# Shaping a nanobody against VirG

The target was the regulatory protein VirG from Magnetococcales.

Target sequence: MRQSLDGSPQRDHILIVEDDEGIRELLTDYLTQNGFICSALPDGSKLRETMDRARPDLVVMDLMLPGEDGLTLTRNLRAGATTAHIPIIMLTARVEETDRIIGLEMGADDYLPKPFNPRELLARINSVMRRARSEPVTKSDSSPVKGYRFSGWYLDIASRKLSAPDGEPITLSRKEYELLNIFLQNPQTLLNRDAIMMRYGGREASPFERGIDVQIGRLRKRLQYDNADPQEMIKTVWGQGYMLDVLVETMI

Starting nanobody, numbered sequentially along its chain: QVQLVESGGGLVQAGGSLRLSCAASESLFFFNMMGWFRQAPGPEREFVATIDLTSGSTYYRNSVKGRFTISRDNAKNTVYLQMNNMKPEDTAVYYCAAESRLNPDPRNRYDYWGQGTQVTVSS

Backbone model:
Amino acid sequence: MRQSLDGSPQRDHILIVEDDEGIRELLTDYLTQNGFICSALPDGSKLRETMDRARPDLVVMDLMLPGEDGLTLTRNLRAGATTAHIPIIMLTARVEETDRIIGLEMGADDYLPKPFNPRELLARINSVMRRARSEPVTKSDSSPVKGYRFSGWYLDIASRKLSAPDGEPITLSRKEYELLNIFLQNPQTLLNRDAIMMRYGGREASPFERGIDVQIGRLRKRLQYDNADPQEMIKTVWGQGYMLDVLVETMI
Amino acid sequence: QVQLVESGGGLVQAGGSLRLSCAASESLFFFNMMGWFRQAPGPEREFVATIDLTSGSTYYRNSVKGRFTISRDNAKNTVYLQMNNMKPEDTAVYYCAAESRLNPDPRNRYDYWGQGTQVTVSS
Repeated sequence: MRQSLDGSPQRDHILIVEDDEGIRELLTDYLTQNGFICSALPDGSKLRETMDRARPDLVVMDLMLPGEDGLTLTRNLRAGATTAHIPIIMLTARVEETDRIIGLEMGADDYLPKPFNPRELLARINSVMRRARSEPVTKSDSSPVKGYRFSGWYLDIASRKLSAPDGEPITLSRKEYELLNIFLQNPQTLLNRDAIMMRYGGREASPFERGIDVQIGRLRKRLQYDNADPQEMIKTVWGQGYMLDVLVETMI
Repeated sequence: QVQLVESGGGLVQAGGSLRLSCAASESLFFFNMMGWFRQAPGPEREFVATIDLTSGSTYYRNSVKGRFTISRDNAKNTVYLQMNNMKPEDTAVYYCAAESRLNPDPRNRYDYWGQGTQVTVSS
């Protein structure tokens, strides 16, 4: 069972998996100067052995490694009973937003595109470690919404996981997530199809090709909880549109 | 330091009733959700019931709706599970579980767990 108290004067252990020797040395030196204990590996070949000997509090994982790549290593850590909860930050090449989404769907807790400033990595390590240890939120974490609570459900923004009252997480499709997020940002507000289109229609064509009603139906099915009818959290107002008619608590 | 302590388990005849208690070492306002899971011999721990400690809303597994009632007593930092019309399939170890208010874990929503109490329903 998880405890709420950490061992007081412990120094957190960061494991760095990165094939570039210069980057490994830079990160090791920088993080050590900032109060961490560091271990470093050039690839994943000794990852399990190293973790068995000295379990880290966080892993910094390069996506592009010789041998097993960082995505595969991350998936394997998430599948292991003793390693599933260890926070992982991925180092990525500058890539499209889709590659970042794939990394988060594979279980990474955060990402950092290369090239990066070591200070930015430190800030992300601190943010991830604070969340993993249930420490109070600080001002350095005051900008983004972490998630929403509504009618016993929880939506985590970073992972896009939706959790029912029974605790089981459900991964939403991109369209389902975007639609739910629009409603959660406008709780108890009537949204007609045009209003949904305006909030959804950045640079993309949208589900507005008559797909909104279908997407509402799919989202309602996702929000079913061990039961008969959806709670009607998303109500149809005939001739006018849709409304998420529940109280929403924003988690920061 | 947060501790959840279950009590009230035991042996009951089919059709009988039993009341479980879960006392928290902290105020119930430290939690978002608090409830009950059970594990019979077999593969998985299954959800039974939970209560939202802010709103008071309750949520149940379908197979226990109408038979089980979850409730709370904020003054005693305690959540209860009243189990009526019990069936042999309700036989399990019952665990109290709670969700942290400050730092919900998206991978494991219920962060705190008790040690469990055995409930046995004889025919």

All structures and effects described here are a model's predictions, unverified by experiment.

## 1. N32Y and P104S

The first variant carried N32→Y/P104→S. The binder's N32, in CDR1, had packed against target R149, and P104, in CDR3, against target Y154. Per the model, binding improved, and this became the working design.

In a shifted pose, Y32 packed against target R149 and G152 and hydrogen-bonded to the backbone of F150, S151 and G152. The backbone of S104 bonded to target Y154, while binder D52 lost its salt bridge to R149. Tyrosine's reach and hydroxyl plausibly suited this exposed backbone, although neither mutation was tested alone.

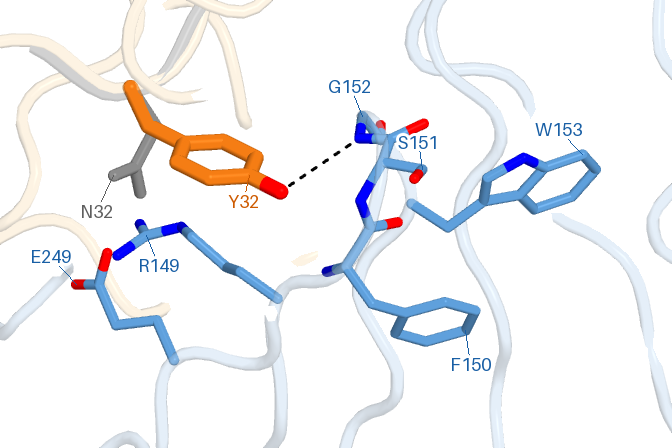
N32→Y near target R149 through W153, with the old side chain gray, the new one orange and target residues blue. The close-ups each come from a single predicted structure, whose polar contacts are dashed; the text follows the consensus of the predictions, so the two can differ.

## 2. S27Y and S104H

S27→Y/S104→H replaced a CDR1 serine resting on target G22 and the serine bonded to target Y154. The mutant was expected to bind about as avidly as the working design, which was retained.

Y27 reached target D20 as well as G22. H104 kept the backbone bond, hydrogen-bonded to target R119 and packed against R119 and M251. The added contacts brought no clear net benefit.

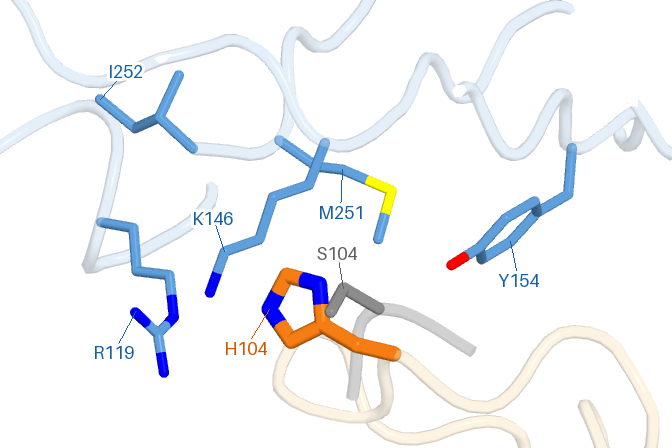
S104→H with target R119, K146, Y154 and M251.

## 3. S27V

S27→V changed only the serine lying against target G22. Carrying it, the binder was predicted to attach more firmly, and the mutation was kept.

V27 still packed against G22. Elsewhere, Y32 gained a bond to the backbone of target W153, and binder D52 settled against S151 and G152. A compact nonpolar group may suit the helix surface left open by glycine, though the local contacts alone did not explain the gain.

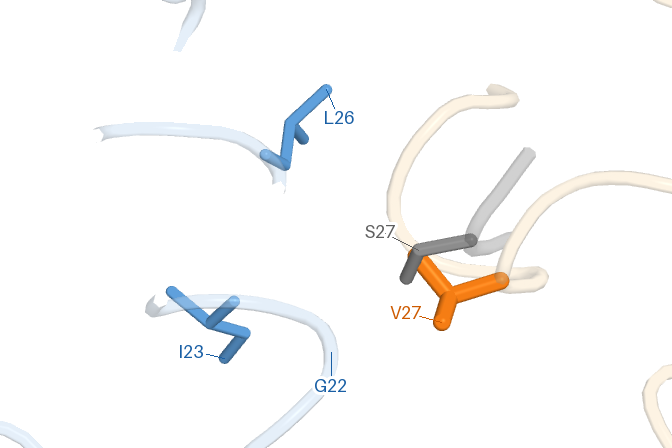
S27→V beside target G22, I23 and L26.

## 4. T54K and S104G

In T54→K/S104→G, the CDR2 threonine had packed against target P115, while the serine only grazed target R119 and Y154. The resulting binder was modelled as far looser than the working design and was discarded.

Neither new residue held a steady contact. The pose moved, and Y32 lost its bonds to the backbone of target F150 and G152. Lysine may have fitted poorly against proline, or glycine may have loosened CDR3.

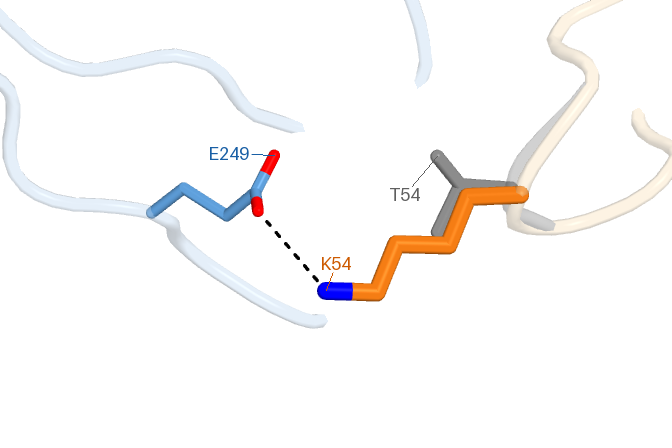
T54→K with target E249.

## 5. Y32M and S57T

Y32→M/S57→T removed the tyrosine that gripped target R149, F150, G152 and W153, along with a CDR2 serine that brushed target S151. Computed binding fell sharply, and the working design stood.

The model could not place this variant reliably. Methionine lacks both the ring and the hydroxyl of tyrosine, making it the likelier cause, but a contribution from T57 could not be excluded.

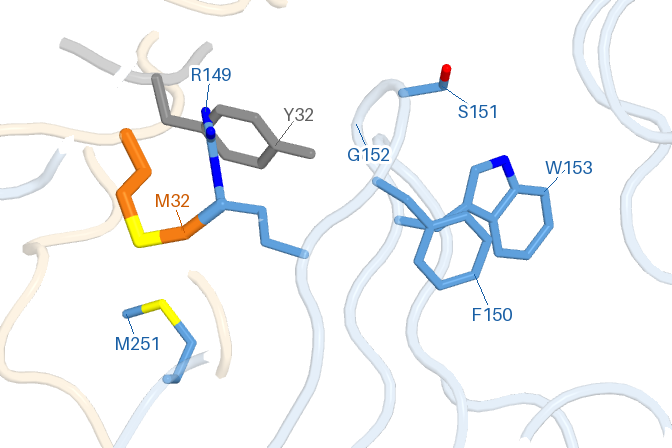
Y32→M with target R149 through W153 and M251.

## 6. F30I and M33L

F30→I/M33→L altered two CDR1 residues: F30 had packed against target L26, and M33 against target G152 and P165. The mutant was expected to bind more avidly, and it became the working design.

I30 kept L26, and L33 kept G152 but not P165. Binder T54, P106 and R109 gained packing against target L247, M251 and G167, respectively, while binder D52 withdrew from G152. The branched side chains perhaps let neighboring loops seat better, but the credit belonged to the pair.

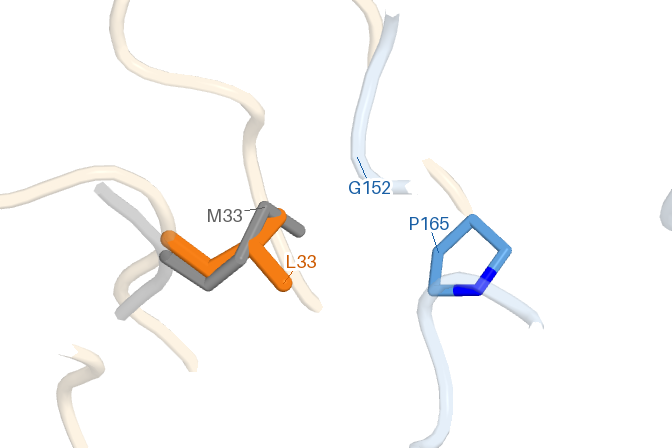
M33→L with target G152 and P165.

## 7. S57A

S57→A trimmed a serine that by now had no stable contact with the target. The binder was predicted to attach with about equal firmness, so the mutation was not adopted.

A57 made no lasting contact either, although binder D52 again touched target G152. The serine hydroxyl appeared dispensable.

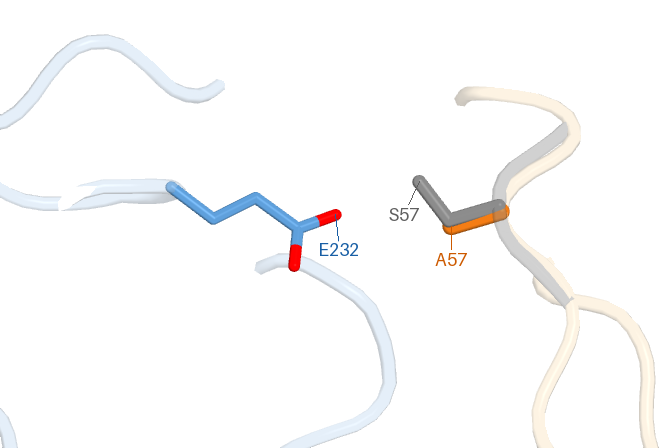
S57→A with target E232.

## 8. L102S and D111A

L102→S/D111→A changed CDR3. L102 had packed against target Y30 and P118, with its backbone bonded to R119, whereas D111 had no steady partner on the target. The resulting binder was computed to be much looser and was set aside.

S102 merely brushed target R149 and M251. As the pose shifted, binder V27 left target G22, and F29 left I23 and L26. Serine was probably too small and polar for leucine's hydrophobic site, though D111→A may also have mattered.

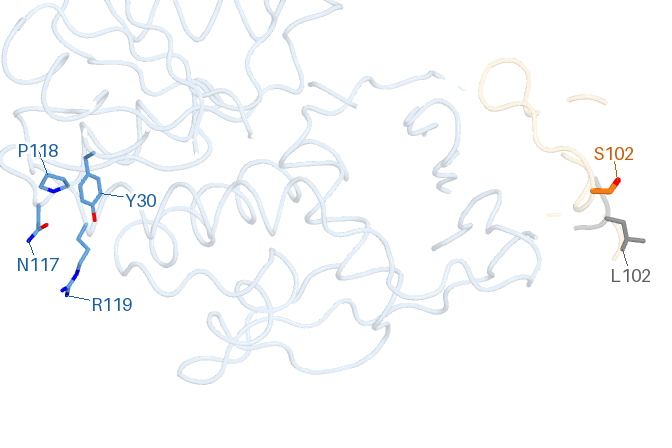
L102→S with target Y30, N117, P118 and R119.

## 9. L102S and N103S

L102→S/N103→S paired the same leucine replacement with a change to an asparagine that lightly touched target R119 and R149. Per the model, binding declined, and the working design was unchanged.

S102 found no stable partner, and S103 only grazed R149. Binder V27 and F29 again lost their helix contacts. This repetition suggested that L102 helped hold CDR1 in place, although the different sizes of the two losses showed that the accompanying mutations mattered too.

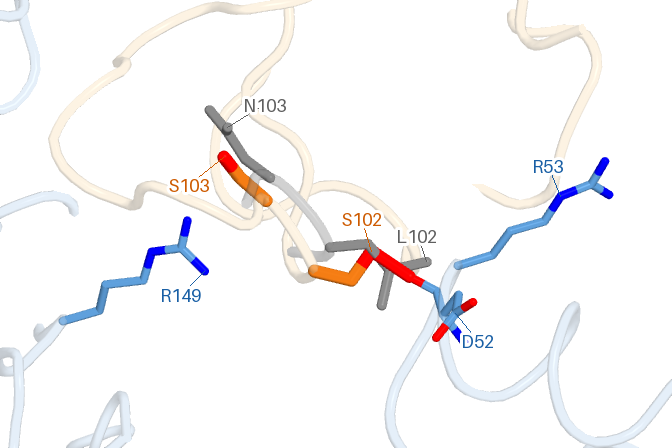
L102→S/N103→S with target D52, R53 and R149.

## 10. Y59L

Y59→L replaced a CDR2 tyrosine that packed against target S151, P165 and Y225 and bonded to the S151 backbone. The mutant was expected to bind less avidly and was not kept.

L59 packed against target P165, D166 and Y225 but lost S151, and binder F47 lost its contact with Y225. Hydrophobic packing alone apparently could not replace a ring carrying a hydrogen-bonding hydroxyl.

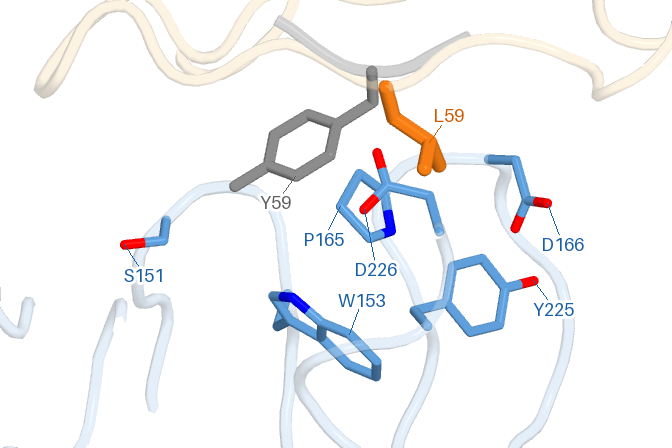
Y59→L among target S151, P165, D166 and Y225.

## 11. L33G and L53Y

In L33→G/L53→Y, the first leucine had rested on target G152, and the second, in CDR2, had skimmed target P115. Carrying both mutations, the binder was predicted to attach far less firmly, and neither was retained.

Y53 packed against P115, but G33 only brushed target R149. The pose changed, and Y32 lost its bonds to target F150 and G152. Glycine may have deprived that tyrosine of support, or the bulkier Y53 may have displaced the binder.

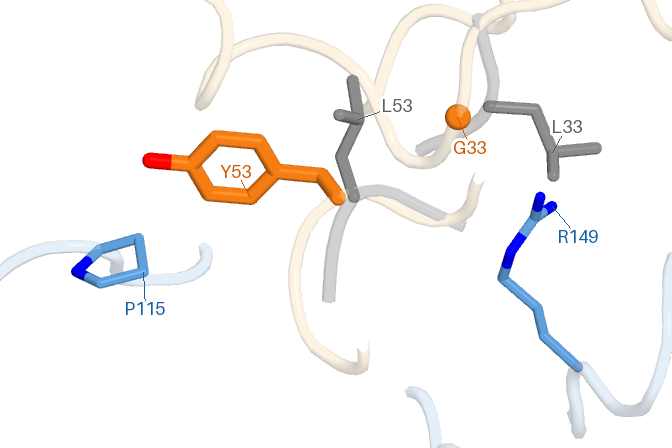
L33→G/L53→Y with target P115 and R149.

## 12. R101S

R101→S removed a CDR3 arginine that formed a salt bridge with target E249, packed against P115 and bonded through its backbone to N117 and R149. The resulting binder was modelled as far looser and was dropped.

S101 made only glancing contact with target R119. The binder shifted, pulling V27 from target G22 and F29 from I23 and P115. Arginine's length and charge probably anchored the pose together.

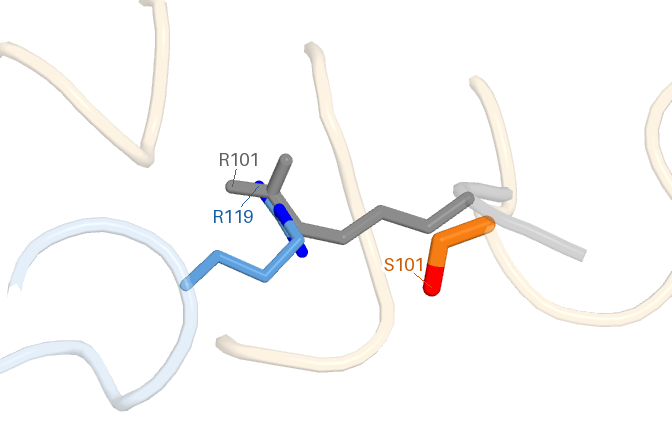
R101→S with target R119.

## 13. F29V

F29→V shrank a CDR1 residue that had packed against target I23, L26, P115 and F116. Computed binding moved downward, so phenylalanine stayed.

In an altered pose, V29 lay against target L63, M64 and D69, and Y32 lost its bonds to target F150 and G152. Valine was presumably too small to span the original hydrophobic patch.

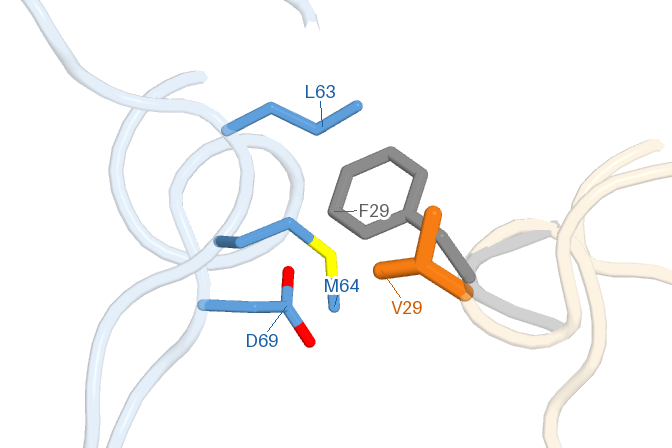
F29→V with target L63, M64 and D69.

## 14. D52Q and L102R

D52→Q/L102→R replaced a CDR2 aspartate lying against target S151 and the leucine on target Y30 and P118. The mutant was expected to bind less avidly than the working design, which was kept.

Q52 only grazed target S151 and G152, R102 had no lasting contact, and binder F29 lost target I23, P115 and F116. Like serine, arginine seemed a poor substitute at this nonpolar site, perhaps worsened by nearby target R119. The effect of Q52 was not separable.

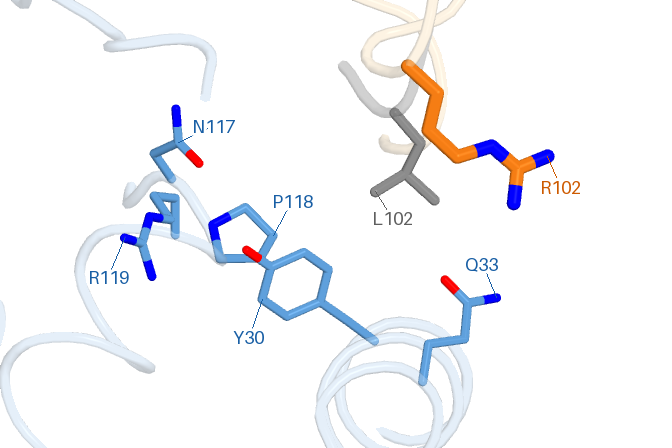
L102→R with target Y30, N117, P118 and R119.

## 15. L33Q and R101Y

L33→Q/R101→Y changed the leucine on target G152 and the arginine paired with target E249. The binder was predicted to attach much less firmly, and the variant was rejected.

No reliable pose emerged. Tyrosine offered bulk without positive charge, consistent with a need for the salt bridge, but the polar Q33 could also have contributed.

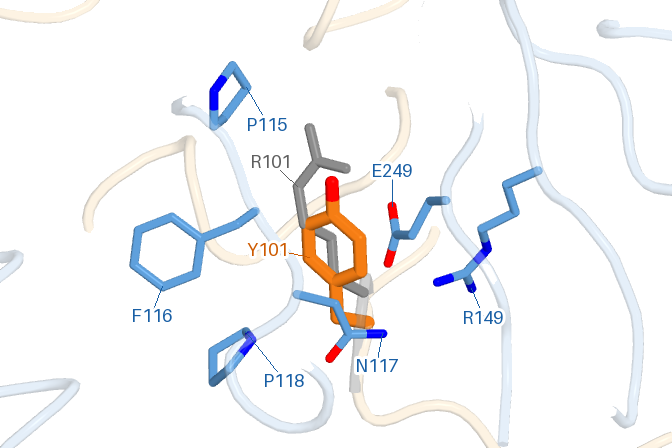
R101→Y with target P115, N117, R149 and E249.

## What the predictions favored

The best design was variant 6, carrying S27→V/F30→I/N32→Y/M33→L/P104→S. It was predicted to bind far better than the starting nanobody, with a confidently modelled interface.

Final sequence: QVQLVESGGGLVQAGGSLRLSCAASEVLFIFYLMGWFRQAPGPEREFVATIDLTSGSTYYRNSVKGRFTISRDNAKNTVYLQMNNMKPEDTAVYYCAAESRLNSDPRNRYDYWGQGTQVTVSS

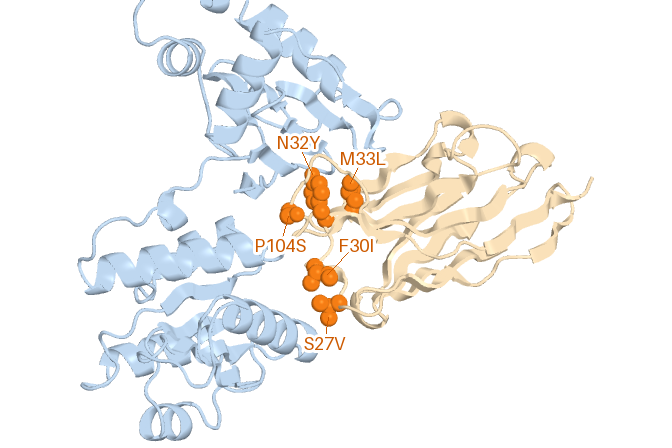
The final complex, with the target pale blue, the binder pale orange and side chains differing from the start as orange spheres.

On the target's hydrophobic surfaces, the predictions favored a large aromatic at binder position 29 against I23, L26, P115 and F116, and leucine at 102 against Y30 and P118. Branched nonpolar residues at 27, 30 and 33 suited target G22, L26 and G152, though only valine 27 was tested alone.

Along the target backbone from F150 to W153, they favored tyrosines at binder positions 32 and 59, each combining packing with hydrogen bonding. Position 101 called for a long, positively charged side chain reaching target E249. Position 57 accepted serine or alanine.

The predictions argued against shrinking binder F29 or R101, replacing either tyrosine with a purely nonpolar residue, or making position 102 polar. Glycine at 33 or 104, glutamine at 33 and lysine at 54 were also suspect, but only from paired mutations. Extra contacts alone guaranteed nothing, and variants that dislodged Y32 or F29 were consistently predicted to bind more weakly.